Q: What chemical problem does this site on the exodeoxyribonuclease 7 small subunit from Carboxydocella pose?

A: Its helices present greasy side chains bordered by charged and amide groups. A binder has to cover the former without stranding the latter away from water. Every structure and binding effect here is a computational judgment from a modelled interface, not a measurement.

Q: The target sequence is: MDNQLSYEEAMQKLERIVSQLERGQLPLEDALRAFEEGVKLVRLCQEKLQAAEGKLLLLQAQSNAKIELQEATLE

The starting minibinder, our first template, is: QNVFSLAFLLASKLTKALQKYLKKKGVSKKEKEKVLKKVEKILNNVKDEVKDESEDLQKEVDEAAEYIIEEEEDFIDNQ

Co-folded model of the target and the binder:
């Protein structure tokens, strides 16, 4: 629960930070804090994408093994 | 490959948002240079936080940080 920030939630927070910065109404210190949070969110998004990419690679390896078995039995 | 492209897109959007903020605030070039130093400090702290993480993540954070710093330096120098 406390560590359940999903990729989608991180993306939504990042988009809100970008909008806040583009509006130009934040005091400078608040803008720099928002920027720092944005950098951490980019990192978190990348971590989530790397985990998803690892799952995709595993699924591809399983599919390749199935293809090799099919070729061996059909010939 | 899609993973790297998305991270760069996000870093670019964040960098451009900060540039737009600084332009709207009308801060002087000297003040923008102080902001750049603070951005560099923020990015270095994030890089230190991932130091014990996977090598792929460290590389991606380093590349995003270099991109952000270069874009902000170009923005400040071309005012």
């Amino acid at each position: 629960m406390d560590n359940q920030l999903s990729y989608e939630e991180a993306m939504q927070k990042l988009e809100r930070i970008v909008s806040q910065l583009e509006r130009g109404q934040l005091p400078l210190e608040d803008a720099l804090r928002a920027f720092e949070e944005g950098v951490k969110l980019v990192r978190l998004c990348q971590e989530k994408l790397q985990a998803a990419e690892g799952k995709l690679l595993l699924l591809q390896a399983q599919s390749n093994a199935k293809i090799e078995l099919q070729e061996a039995t059909l010939e | 490959q899609n993973v790297f492209s998305l991270a760069f897109l996000l870093a670019s959007k964040l960098t451009k948002a900060l540039q737009k903020y600084l332009k709207k605030k009308g801060v002087s070039k000297k003040e923008k240079e102080k902001v750049l130093k603070k951005v560099e400090k923020i990015l270095n702290n994030v890089k230190d936080e991932v130091k014990d993480e996977s090598e792929d993540l460290q590389k991606e954070v380093d590349e995003a940080a270099e991109y952000i710093i270069e874009e902000e330096e170009d923005f400040i120098d071309n005012q």

Could changing binder Lys20 to Gln and Ile68 to Met strengthen binding? Lys20 rests against target Glu22, and Ile68 against target Phe35.

A: No, the pair is predicted to weaken binding. Gln20 only grazes Glu22, Met68 finds no lasting contact, and binder Lys25 loses its hydrogen bond to the target backbone. This mutant cannot separate the two changes.

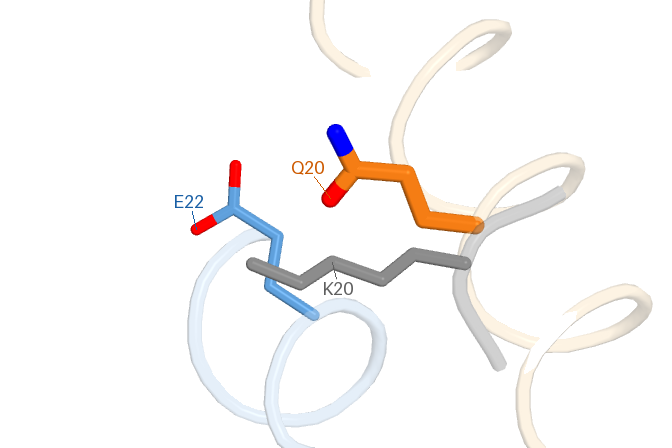
Lys20 to Gln beside target Glu22, with the old side chain gray, the new one orange and the target blue. Each close-up shows one of several predicted models, with close polar atoms joined by dashes; a bond that most other predictions lack is treated as absent in the text.

Q: Is the mutant with Glu49 to Phe and Glu60 to Asp a poorer binder? Glu49 skims target Lys40 and Arg43, while Glu60 hydrogen-bonds to target Gln46 and Gln50.

A: Yes, it is predicted to be poorer. Phe49 lies against Arg43, and Asp60 keeps only the Gln46 bond. Either the shorter reach or the loss of an acid near positive charges could be responsible.

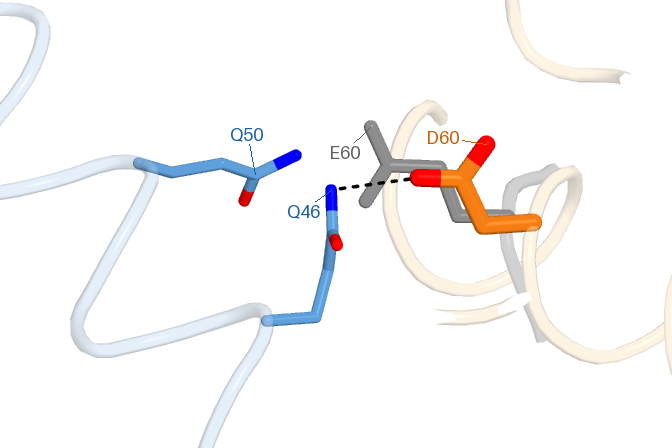
Glu60 to Asp, with target Gln46 and Gln50.

Q: True or false: Ile68 to Met alone, replacing the isoleucine against target Phe35, would outperform the template.

A: False, it is expected to underperform. Met68 again makes no lasting contact. Branched isoleucine probably holds against the ring better than flexible methionine, which may also explain the first mutant.

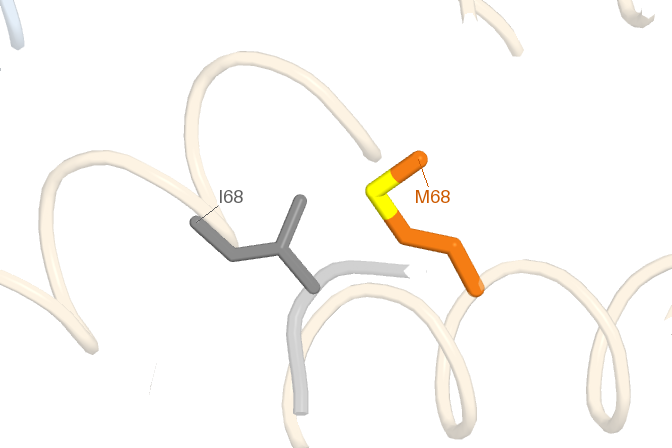
Ile68 to Met, with the old binder overlaid on the new pose and no target residue near enough to draw.

Q: Could Lys24 to Leu with Glu60 to Lys improve binding? Lys24 touches target Gly24 and bonds to the Glu22 backbone; Glu60 bonds to target Gln46 and Gln50.

A: No, predicted binding stays about level. Leu24 brushes the target, and Lys60 leans on Gln46 without hydrogen bonding. Binder Asp56 gains a bond to Gln50, perhaps compensating.

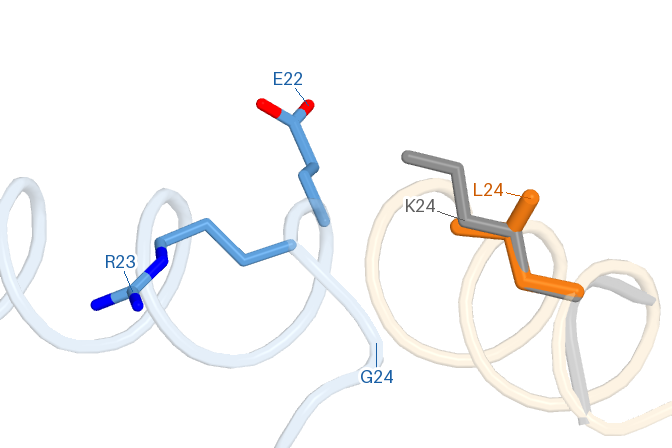
Lys24 to Leu, with target Glu22, Arg23 and Gly24.

Q: Do Gln1 to Lys and Ala7 to Met make a poorer binder? Gln1 has no stable contact, and Ala7 sits against target Gln46.

A: Yes, a poorer one in the prediction. Lys1 stays free, while Met7 reaches target Val42, Cys45 and Gln46. Binder Leu10 loses Cys45, so the methionine may be displacing existing packing.

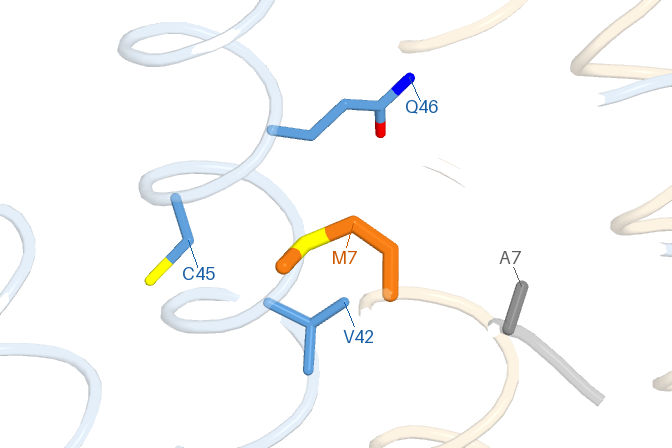
Ala7 to Met near target Val42, Cys45 and Gln46, with the old binder overlaid on the new pose.

Q: True or false: Ser54 to Met, at a loop position with no stable target contact, would beat the template.

A: False, it is predicted to fall behind. Met54 also stays off the target, but the pose shifts, and binder Leu6, Leu10 and Leu43 each lose a hydrophobic contact. The effect seems indirect, possibly through the loop's shape.

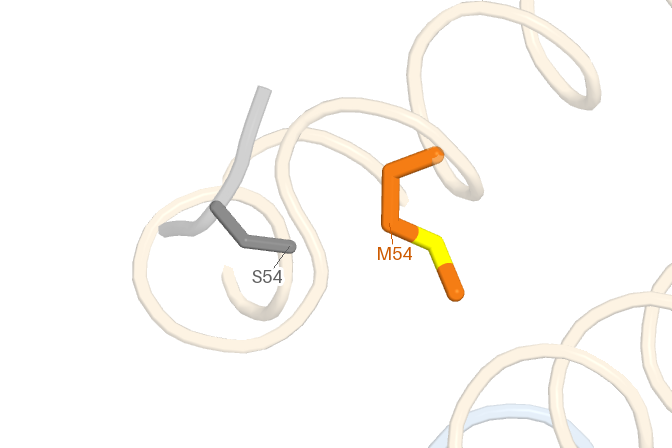
Ser54 to Met, with the old binder overlaid on the new pose and no target residue near enough to draw.

Q: Could Asp56 to Glu boost binding? Asp56 just brushes target Gln50.

A: No, binding is expected to stay about the same. Glu56 also only brushes Gln50, so the extra length seems to add nothing.

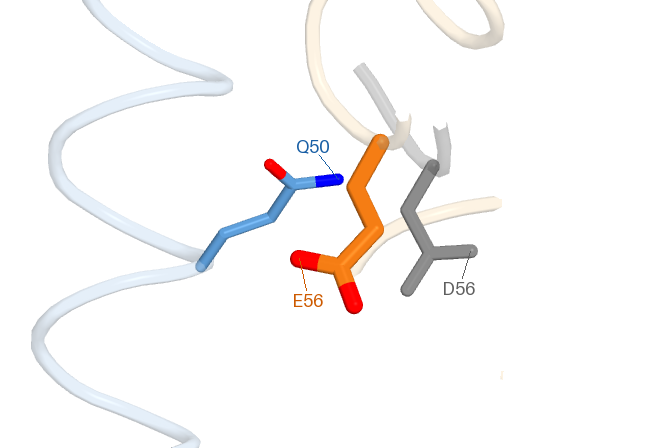
Asp56 to Glu beside target Gln50.

Q: Is the mutant with Val35 to Tyr and Glu60 to Gln weaker? Val35 touches target Leu28, and Glu60 bonds to target Gln46 and Gln50.

A: Yes, it is computed to be weaker. Tyr35 covers target Leu28 and Leu32, but Gln60 has no lasting contact. The lost polar bonds may outweigh the added coverage, though neither change is isolated.

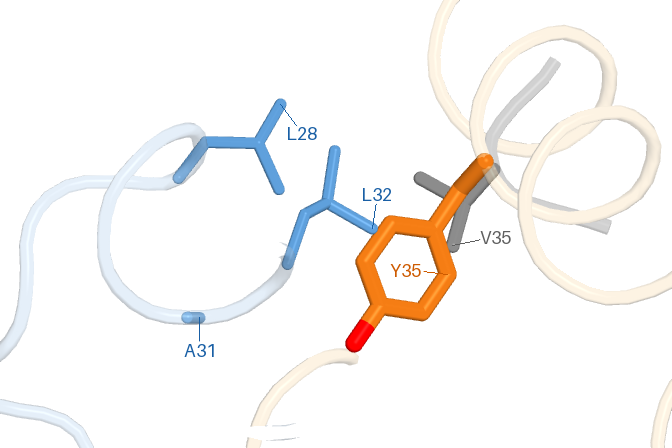
Val35 to Tyr, with target Leu28, Ala31 and Leu32.

Q: True or false: Ala7 to Glu with Val46 to Ala would outperform the template. Ala7 meets target Gln46, and binder Val46 meets target Val39.

A: False, the prediction is roughly a tie. Glu7 touches target Val42 and gains a backbone hydrogen bond with Gln46, while Ala46 hardly reaches the target. Gain and loss may cancel.

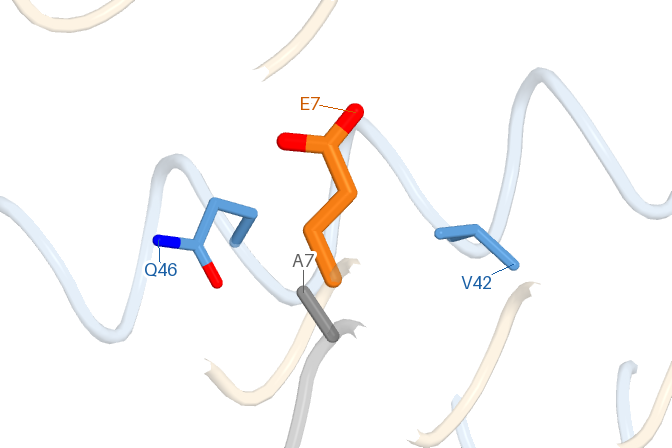
Ala7 to Glu, with target Val42 and Gln46.

Q: Could Lys13 to Arg with Lys20 to Gln strengthen binding? Lys13 grazes target Val18, and Lys20 rests against target Glu22.

A: Yes, it is predicted to, and this mutant becomes the template. Arg13 forms a salt bridge with target Glu15, and Gln20 hydrogen-bonds to the Glu22 backbone. Arginine's long reach and broad charged tip plausibly suit that acid, but neither change appears alone, so the credit stays with the pair.

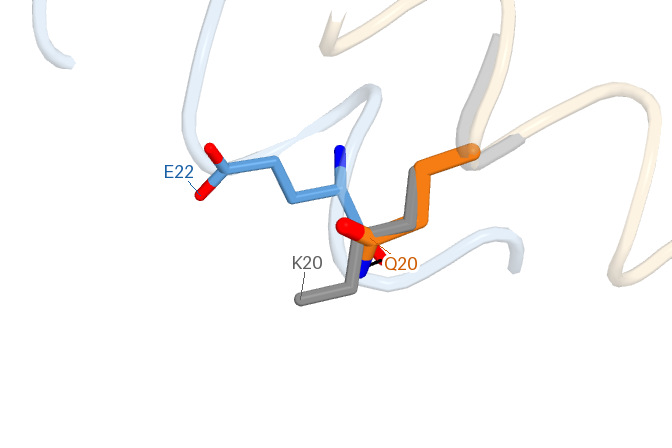
Lys20 to Gln beside target Glu22.

Q: Do Gln1 to Leu and Leu57 to Ile weaken this template? Gln1 is free of the target, and Leu57 lies against target Glu47 and Gln50.

A: Yes, weaker binding is predicted. Leu1 stays free, Ile57 keeps only Gln50, and Gln20 loses its bond to the target backbone. Isoleucine's earlier branching may fit this spot less well.

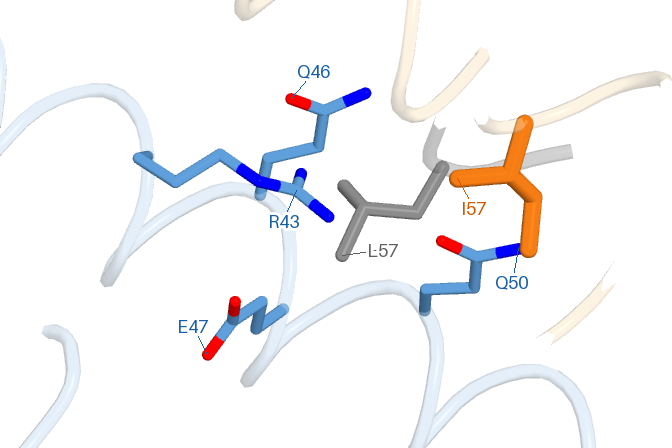
Leu57 to Ile, with target Arg43, Gln46, Glu47 and Gln50.

Q: True or false: Glu60 to Asn would outperform the template, where Glu60 hydrogen-bonds to target Gln46.

A: True, by a large predicted margin, and it becomes the template. Asn60 nestles against Gln46 and bonds to Gln50, while binder Val61 gains contact with target Arg43. A short, neutral amide can both donate and accept hydrogen bonds, and probably fits these glutamines closely. Asp, Gln and Lys brought no gain here, though each came with another change on the earlier template.

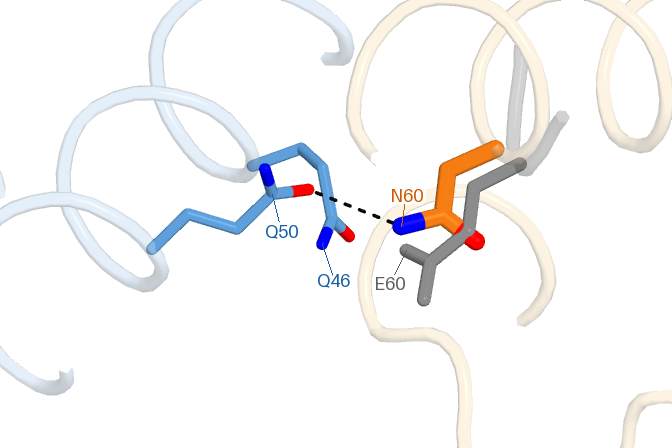
Glu60 to Asn, with target Gln46 and Gln50.

Q: Could Glu49 to Lys with Leu57 to Phe boost binding? Glu49 now forms a salt bridge with target Arg43, and Leu57 touches target Gln46, Glu47 and Gln50.

A: No, predicted binding drops sharply. Lys49 trades the salt bridge for a backbone hydrogen bond, Phe57 scarcely reaches Gln46, and binder Leu6 loses target Cys45 and Gln46. Like charges or the ring's bulk could be at fault.

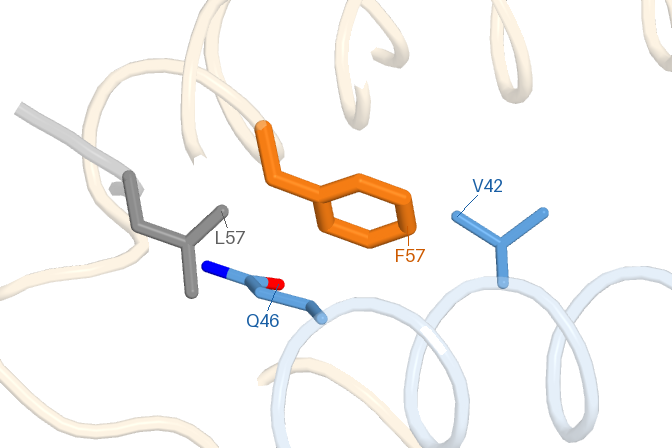
Leu57 to Phe near target Val42 and Gln46, with the old binder overlaid on the new pose.

Q: Is Leu57 to Phe with Gln79 to Asn a poorer binder? Leu57 has those same partners, and Gln79 has no stable contact.

A: Yes, far poorer in the model. Phe57 lies against target Arg43 and Gln46, Asn79 stays free, and Leu6 loses the same contacts. Suspicion falls on the ring.

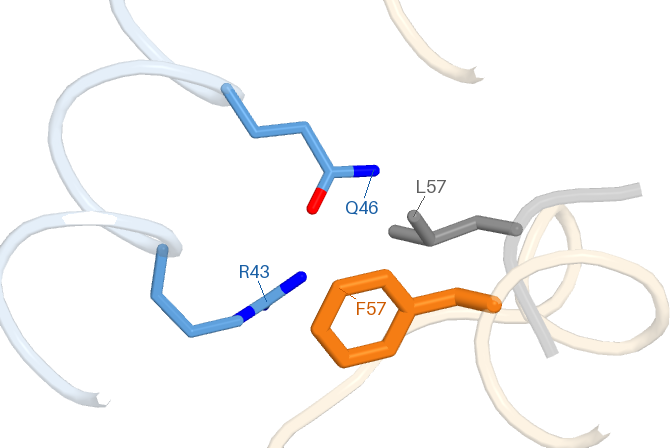
Leu57 to Phe near target Arg43 and Gln46, with the old binder overlaid on the new pose.

Q: True or false: Leu57 to Phe alone, replacing the leucine against target Gln46, Glu47 and Gln50, would beat the template.

A: False, it is expected to do far worse. Phe57 touches only Arg43, and Leu6 again loses Cys45 and Gln46. This change suffices for a large drop, probably because the rigid ring cannot take leucine's place without disturbing nearby packing.

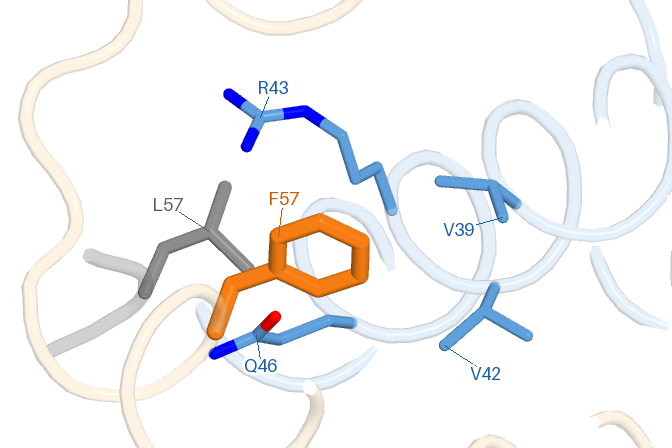
Leu57 to Phe near target Val39, Val42, Arg43 and Gln46, with the old binder overlaid on the new pose.

Q: Could Tyr21 to Phe with Lys24 to Ile improve binding? Tyr21 fills a target loop and bonds to its backbone at Leu26, Pro27 and Leu28. Lys24 touches target Gly24 and bonds to the Glu22 backbone.

A: No, binding is computed to fall steeply. Both new side chains keep their packing, but those hydrogen bonds vanish, as does Gln20's. Leucine at 24 was tolerated in an earlier pair, which hints that the tyrosine hydroxyl matters more.

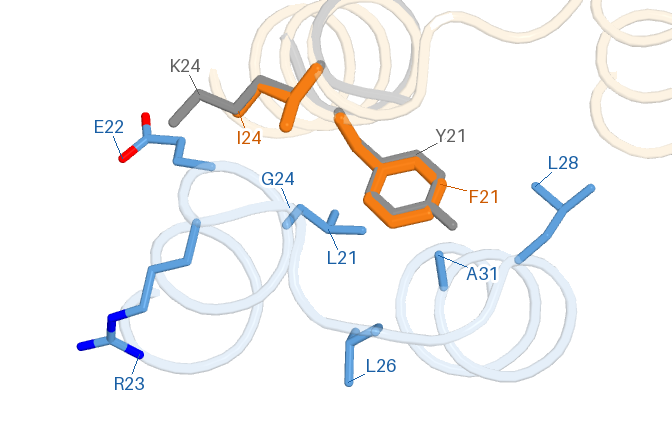
Tyr21 to Phe and Lys24 to Ile, with target Leu21, Glu22, Gly24, Leu26, Leu28 and Ala31.

Q: Does Ile42 to Gln make a poorer binder? Ile42 lies against target Glu36 and Val39.

A: Yes, a far poorer one by prediction. Gln42 keeps Glu36 but loses Val39, and binder Leu6 loses target Cys45 and Gln46. A polar amide probably suits this greasy patch badly.

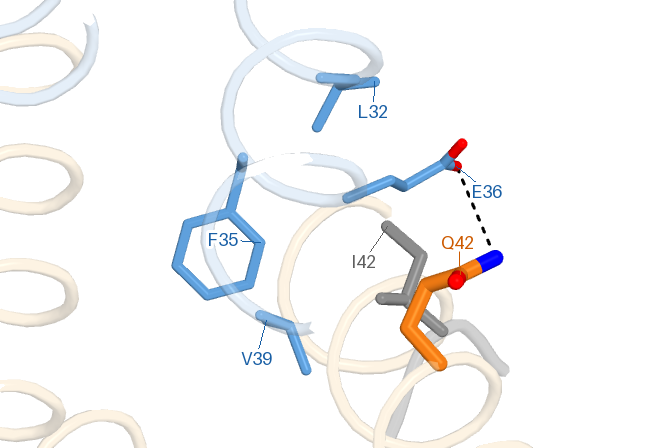
Ile42 to Gln, with target Leu32, Phe35, Glu36 and Val39.

Q: Which design comes out best?

A: The one carrying Lys13 to Arg, Lys20 to Gln and Glu60 to Asn, with a confidently modelled interface and far better predicted binding than the start. Its sequence is: QNVFSLAFLLASRLTKALQQYLKKKGVSKKEKEKVLKKVEKILNNVKDEVKDESEDLQKNVDEAAEYIIEEEEDFIDNQ

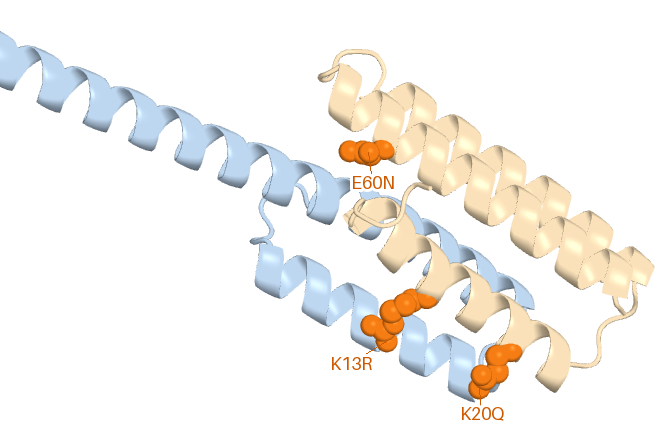
The final complex, with the target pale blue, the binder pale orange and the changed side chains as orange spheres.

Q: What does this target want from a binder?

A: The predictions favor a hydrophobic center. Binder Leu6, Leu10, Leu14 and Leu18 cover a stripe including target Met11, Phe35, Val42 and Cys45, while Ile42 meets target Val39 and Ile68 meets Phe35.

Around it, they favor well-placed polar groups: Tyr21 and Gln20 bonding to the target backbone, Arg13 opposite target Glu15, and a short neutral amide at 60 beside target Gln46 and Gln50. Leucine is preferred at 57.

They argue against phenylalanine at 57, glutamine at 42, methionine at 54 or 68, and stripping the hydrogen-bonding groups from 21 and 24 together.